Researcher: The target is a bacterial YdhG-like domain-containing protein: MSSENKTQPTEADVIEFINQVENAQRREDALVLLDMFKDITGEQPVLWGSSIIGFGTYTYALASGKKQAFMRSGFSPRKQNLSVYVGAGMAEKPELMENLGKHKTSKACLYINKLADVDLAVLASIIKSDIAVMNLRYPE

The starting binder is a nanobody: QLQLVESGGGLVQAGGSMRLSCAASRNFRILYMGWHRQAPGKQRELVAKILRDYAIYADSVKGRFTISRDNTKNTVYLQMNSLKVEDTAVYYCAARLINEFGNYWGQGTQVTVSS

The two are predicted to dock like this:
């Protein structure tokens, strides 16, 4: 419960954040993902918490009935990988994952070591699928 | 130092087509190449850029313009179809190098679309 309350949008400069990523390949890849997400979502990036670059927002209800906001989609350049928040897109069109390239997944996230390991057109299709599902689920 | 040389501009009738080219002087570690334009009295705006093999377009040109890259010649192209008078601007080639802040810019080429 407390982690949901602590992951909030910030006024931080997203480019400055990316420039502080130590791994040079991950820093470069984050700039590519930034532009891809801006193009696909039509949203400006916002840094959420310490490391999540989000695009858009949606509101959900907790079991208590209290409403919370979160980013609609996004990614995080992590120490070990790029974490891409496309769970809904992967669930909607799992066949896209077969042609993506090297990756790992959880229910909520796609994990990529470097963008050179994946087909960017397929990755863009996964992001588009995720945004389409999220737009249907949360029209506001 | 990276130099970008545009070519292919000029006068074209509305509804017509034109192809711009931009050659980079060296094959540096380029993150992306692209095109921006500036109409009189307006700010420079993105037209298209290509990130490896992924292209991004301004909404105003989607479906009409196509960006492509020939890595063997360090050259990016902008194919402009169904041109409109509002496409009239100076078109600037841009490149961003890996680990550098900001873009390198070409000198610009004038595109004028007449009705």

How does it sit on the target?

Modeller: The structures here are computed rather than measured, so every effect on binding is a prediction. Numbering runs sequentially along each chain, with no antibody scheme.

The nanobody meets a mostly helical surface, largely through CDR2. Its Lys49 forms a salt bridge with target Asp35, Leu51 rests against Val32 and Asp35, and Ile56 against Asp35 and Asp39. Its Arg52 hydrogen-bonds to the target's Leu115 backbone and touches Leu120, while Tyr54 lies on Met36, Leu120 and Ala124 and hydrogen-bonds to Asp39. In CDR1, binder Leu31 meets the target's own Leu31. In CDR3, Ile98 touches target Glu28, and Asn99 hydrogen-bonds to target Arg27.

Researcher: What does the first swap in the binder, Y54M, do?

Modeller: Predicted binding is reduced, and the variant has no reliable pose. Methionine is hydrophobic, but it lacks the ring that covered target Met36, Leu120 and Ala124 and the hydroxyl that reached Asp39. Either loss could matter.

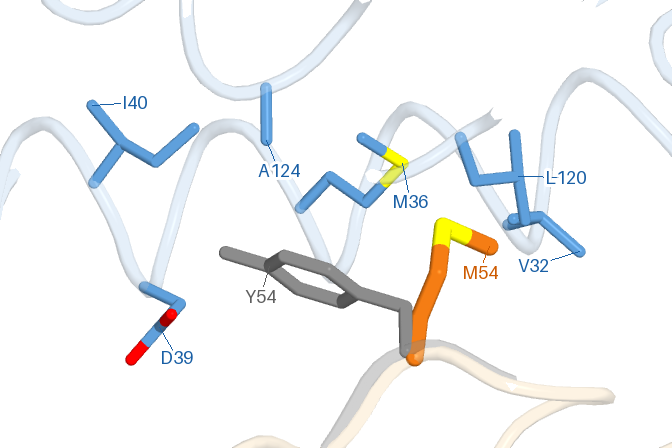
Y54M overlaid on the earlier pose, with the old side chain gray, the new one orange and target residues, including Met36, Asp39 and Leu120, blue. These views use one predicted model apiece and draw its polar contacts as dashes; the text follows the consensus of the predictions, so the two can differ.

Researcher: And R29W with Y57T?

Modeller: The pair gives a poorer predicted binder, whose placement is uncertain. Arg29 in CDR1 only grazed target Glu28, and Tyr57 in CDR2 had no consistent partner, so the contacts don't explain the loss.

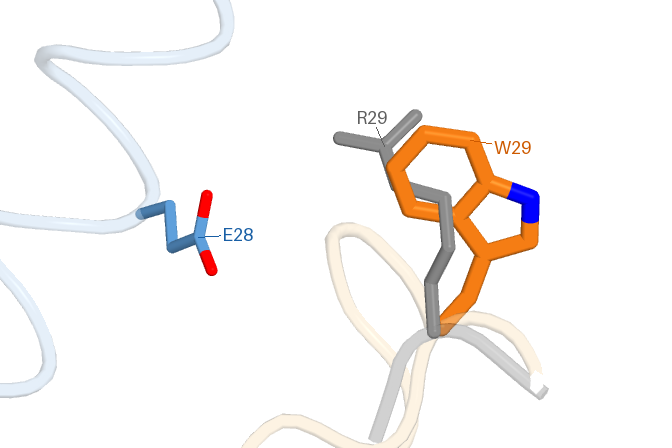
R29W on the earlier pose, beside target Glu28.

Researcher: What about L51Y together with R52T?

Modeller: The modelled interaction gets weaker, with no dependable pose. Tyrosine may crowd target Val32 and Asp35, and threonine may fall short of the Leu115 backbone, but this round cannot separate the two.

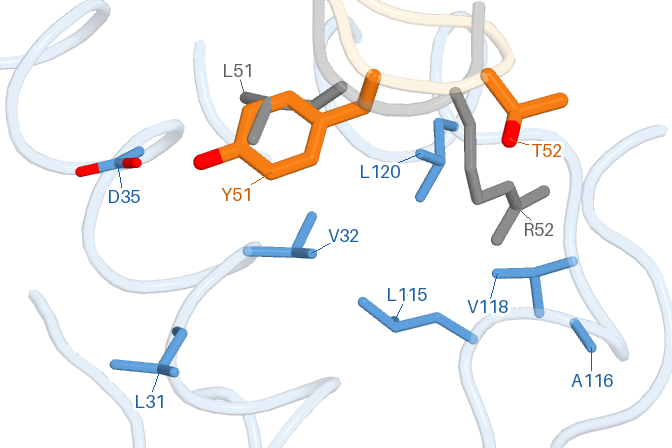
L51Y and R52T on the earlier pose, near target Val32, Asp35, Leu115 and Leu120.

Researcher: How does L51R fare?

Modeller: It is expected to reduce affinity. A positive charge near target Asp35 looks attractive, yet no convincing pose emerges. Leucine also touched target Val32, which probably prefers a compact, nonpolar neighbour.

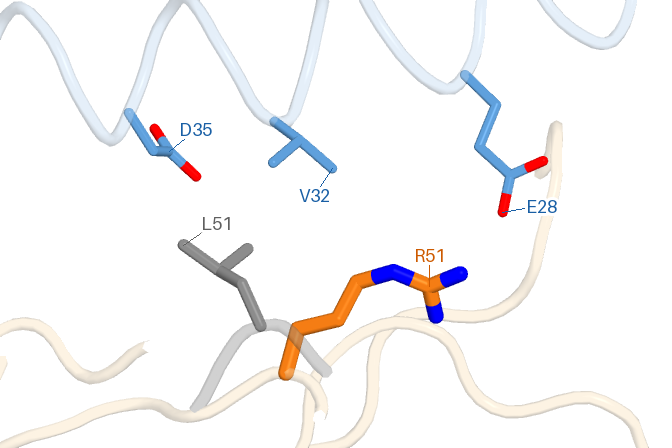
L51R on the earlier pose, with target Glu28, Val32 and Asp35.

Researcher: What happens with Y54V?

Modeller: The swap is predicted to be harmful, and leaves the binding geometry unresolved. Valine is probably too small to span target Met36, Leu120 and Ala124, and its side chain cannot hydrogen-bond to Asp39.

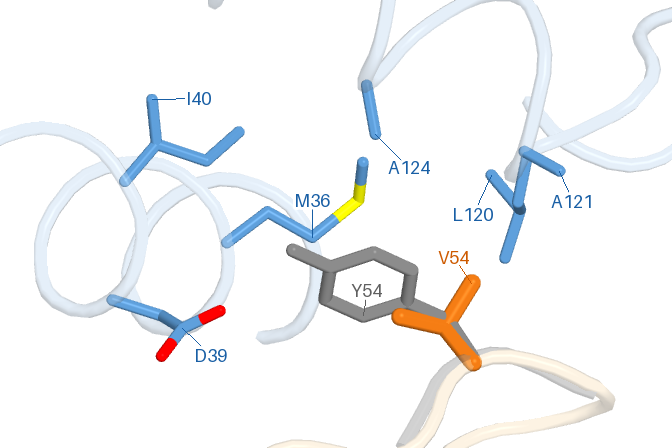
Y54V on the earlier pose, among target Met36, Asp39, Leu120 and Ala124.

Researcher: And I56N?

Modeller: Predicted binding is reduced. Isoleucine lay against target Asp35 and Asp39, and asparagine may give up that packing without bringing a complementary charge. There is no trustworthy pose to check this against.

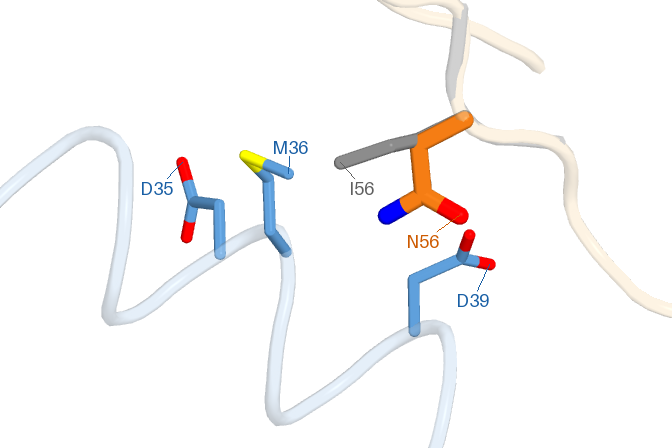
I56N on the earlier pose, beside target Asp35, Met36 and Asp39.

Researcher: What does N99S do in CDR3?

Modeller: Predicted binding is essentially unchanged. Serine only brushes target Arg27, so the hydrogen bond that asparagine made there seems dispensable. The starting sequence remains the best design so far.

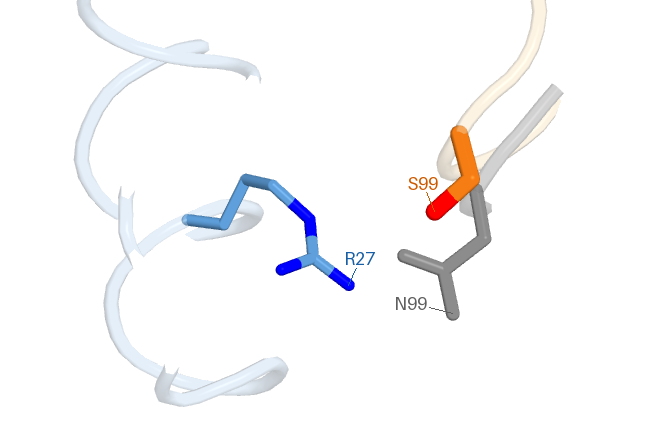
N99S beside target Arg27.

Researcher: How about L51I?

Modeller: This is a better predicted binder, and it becomes the best design so far. Isoleucine keeps the contact with target Val32 but drops Asp35, and the two Leu31 residues lose touch. Branching closer to the backbone may suit the space, though the contacts alone don't account for the gain.

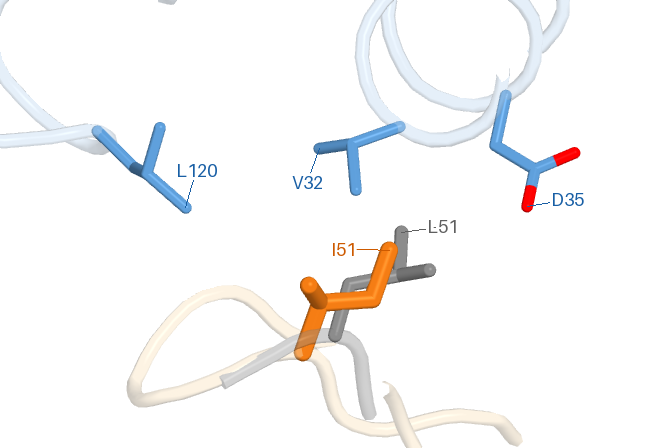
L51I with target Val32, Asp35 and Leu120.

Researcher: With Ile51 in place, what does D53E do?

Modeller: It leaves predicted binding about the same and is not kept. The longer CDR2 side chain reaches target Leu120 and hydrogen-bonds to its backbone, but the negative charge still sits near target Asp119. Extra contacts do not guarantee a gain.

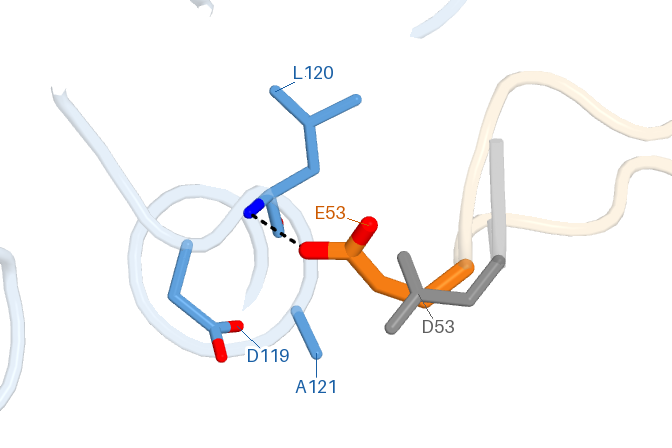
D53E beside target Asp119, Leu120 and Ala121.

Researcher: And N103D?

Modeller: It is predicted to be harmless but no help, and is left behind. Neither side chain at this CDR3 position makes lasting contact with the target.

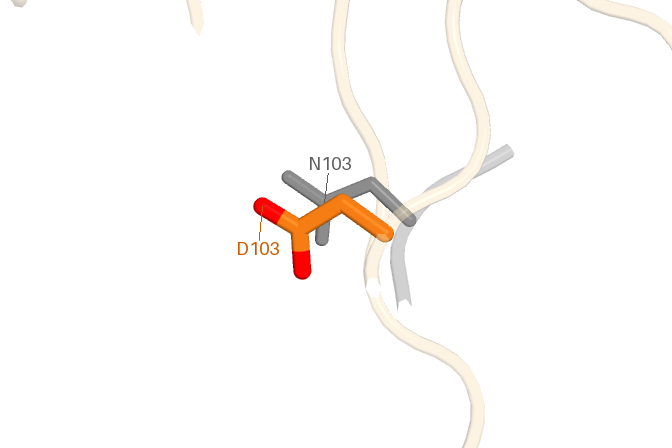
N103D, with no target residue near enough to draw.

Researcher: What comes of combining D53E with I98F?

Modeller: The modelled interaction gets much stronger, and both swaps are carried forward. Ile98 had only skimmed target Glu28 in the preceding best design, whereas phenylalanine lies across Glu28, Leu31 and Val32. Binder Glu53 touches target Asp119 despite their like charges. Since D53E alone changed little, the ring covering that partly hydrophobic helix face probably drives the gain, although the swaps may cooperate.

CDR1 also engages: Arg29 forms a salt bridge with target Glu28, Leu31 regains target Leu31, and Tyr32 meets target Asp35. Meanwhile, binder Ile51 loses Val32, Ile56 loses Asp35, and Tyr54 loses its hydrogen bond to Asp39.

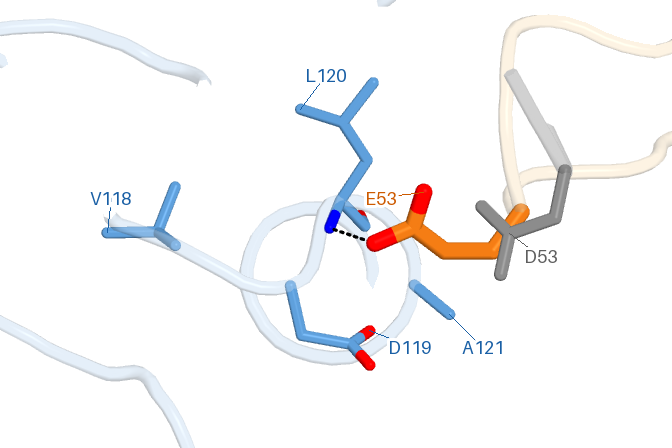
D53E with target Val118, Asp119, Leu120 and Ala121.

Researcher: From there, what about Y54W with F98Y?

Modeller: Together they are expected to reduce affinity. Trp54 keeps target Met36, Ile40, Leu120 and Ala124 and adds Ala121, Tyr98 keeps phenylalanine's partners, and binder Arg96 gains a salt bridge to target Asp35. These contacts don't explain the decline, and neither swap can be singled out.

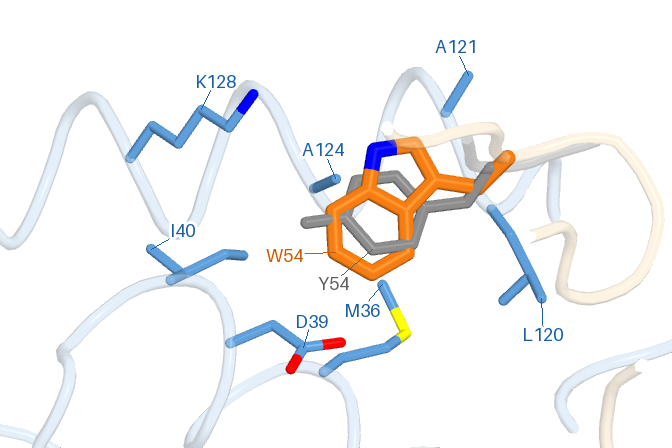
Y54W among target Met36, Ile40, Leu120, Ala121 and Ala124.

Researcher: What does I56K do?

Modeller: Predicted binding is improved, making this the best design so far. Lysine still rests against target Asp39 and adds a salt bridge to it. It plausibly supplies both a carbon chain for packing and the charge that asparagine lacked. Elsewhere, binder Ile51 regains target Val32, Glu53 touches Ala121, and Tyr54 recovers its hydrogen bond to Asp39 while leaving Ile40.

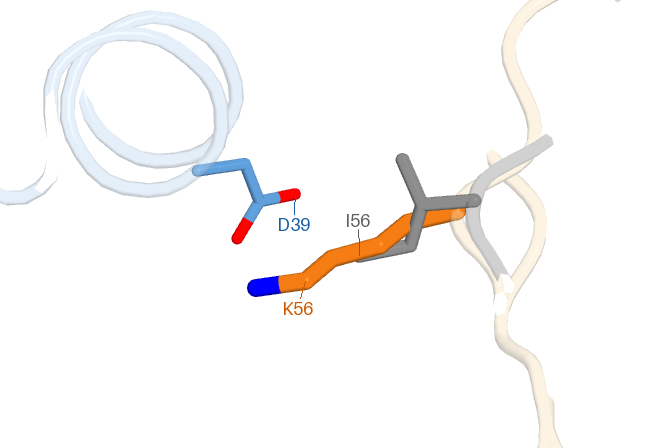
I56K beside target Asp39.

Researcher: And E53R with F98L?

Modeller: That makes a far poorer predicted binder, with no settled pose. Arginine might seem a good match for target Asp119, but it could sacrifice glutamate's hydrogen bond to the Leu120 backbone. Leucine removes the ring lying over target Glu28, Leu31 and Val32. Either or both may be responsible.

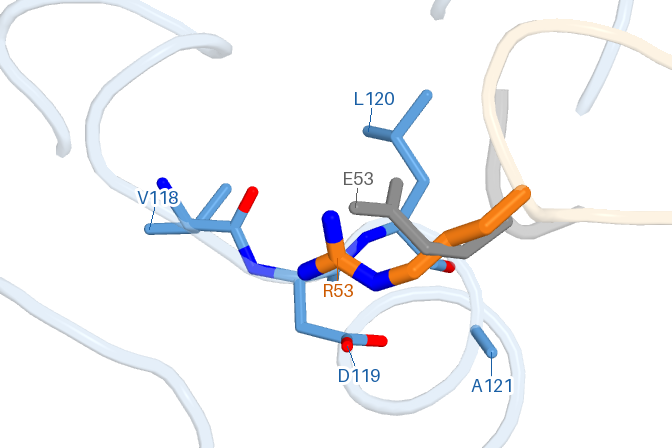
E53R on the earlier pose, near target Asp119, Leu120 and Ala121.

Researcher: How does R52L turn out?

Modeller: Predicted binding is sharply reduced, and the variant cannot be placed reliably. Arginine hydrogen-bonded to the target's backbone at Leu115 and Val118 and leaned on Leu120. A leucine side chain cannot make those bonds, which suggests that they are an important anchor.

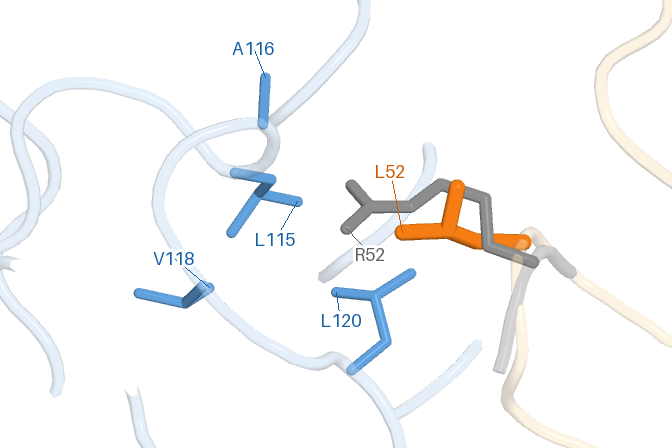
R52L on the earlier pose, with target Leu115, Ala116, Val118 and Leu120.

Researcher: What about L31I and Y32R in CDR1?

Modeller: The modelled interaction gets much weaker. Binder Ile31 keeps target Val32 and adds target Leu31, Arg32 replaces tyrosine's packing against Asp35 with a salt bridge, and binder Phe101 reaches target Ile15. Those contacts look favourable and leave the loss unexplained. Losing the ring may matter, but neither swap appears alone.

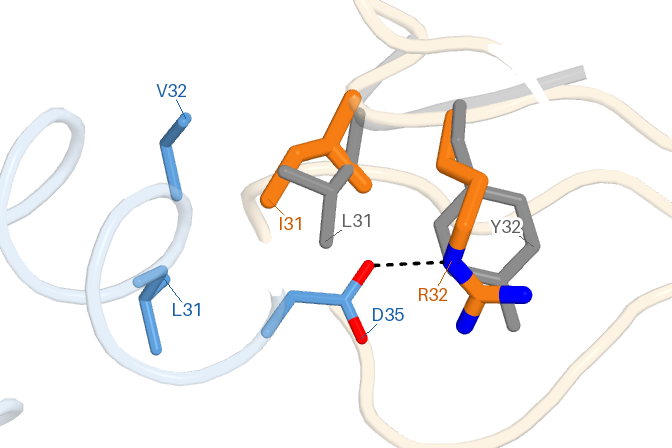
L31I and Y32R with target Leu31, Val32 and Asp35.

Researcher: And Y54K?

Modeller: It is predicted to be very harmful, and no credible pose results. Tyrosine covered target Met36, Leu120 and Ala124 while hydrogen-bonding to Asp39. Lysine would bring a charge onto that largely nonpolar patch and, like methionine and valine, lacks the ring and hydroxyl that seem to fit there.

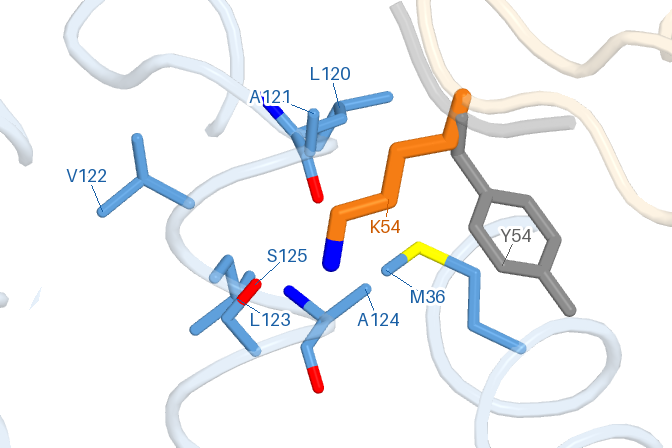
Y54K on the earlier pose, near target Met36, Leu120 and Ala124.

Researcher: Which design comes out best overall?

Modeller: The one carrying L51I, D53E, I56K and I98F, a far better predicted binder than the start, with a confidently modelled interface: QLQLVESGGGLVQAGGSMRLSCAASRNFRILYMGWHRQAPGKQRELVAKIIREYAKYADSVKGRFTISRDNTKNTVYLQMNSLKVEDTAVYYCAARLFNEFGNYWGQGTQVTVSS

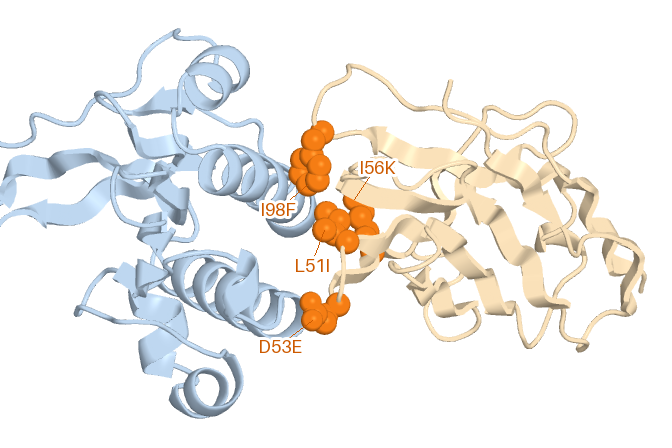
The final complex, with the target pale blue, the binder pale orange and the side chains changed from the start as orange spheres.

Researcher: So what does this target want from a binder?

Modeller: The predictions favor aromatic cover for two patches: binder Tyr54 over target Met36, Leu120 and Ala124, with its hydroxyl at Asp39, and Phe98 over target Glu28, Leu31 and Val32. They also favor Arg52 to hydrogen-bond to the target's loop backbone, a compact hydrophobic Ile51 beside Val32, and a positive Lys56 facing Asp39. In the final model, binder Lys49 pairs with target Asp35 and Asp39, Glu53 bonds to the Leu120 backbone, and Arg29, Leu31 and Tyr32 add support from CDR1.

The predictions argue against replacing binder Tyr54 or Arg52, or putting arginine at 51 or asparagine at 56. Replacing Phe98 or altering CDR1 also looks risky, though that evidence comes from paired swaps. Binder positions 99 and 103 tolerate the small changes tried. Added positive charge seems to pay where it preserves packing, as at 56, but a nearby acidic target residue is not reason enough to add one.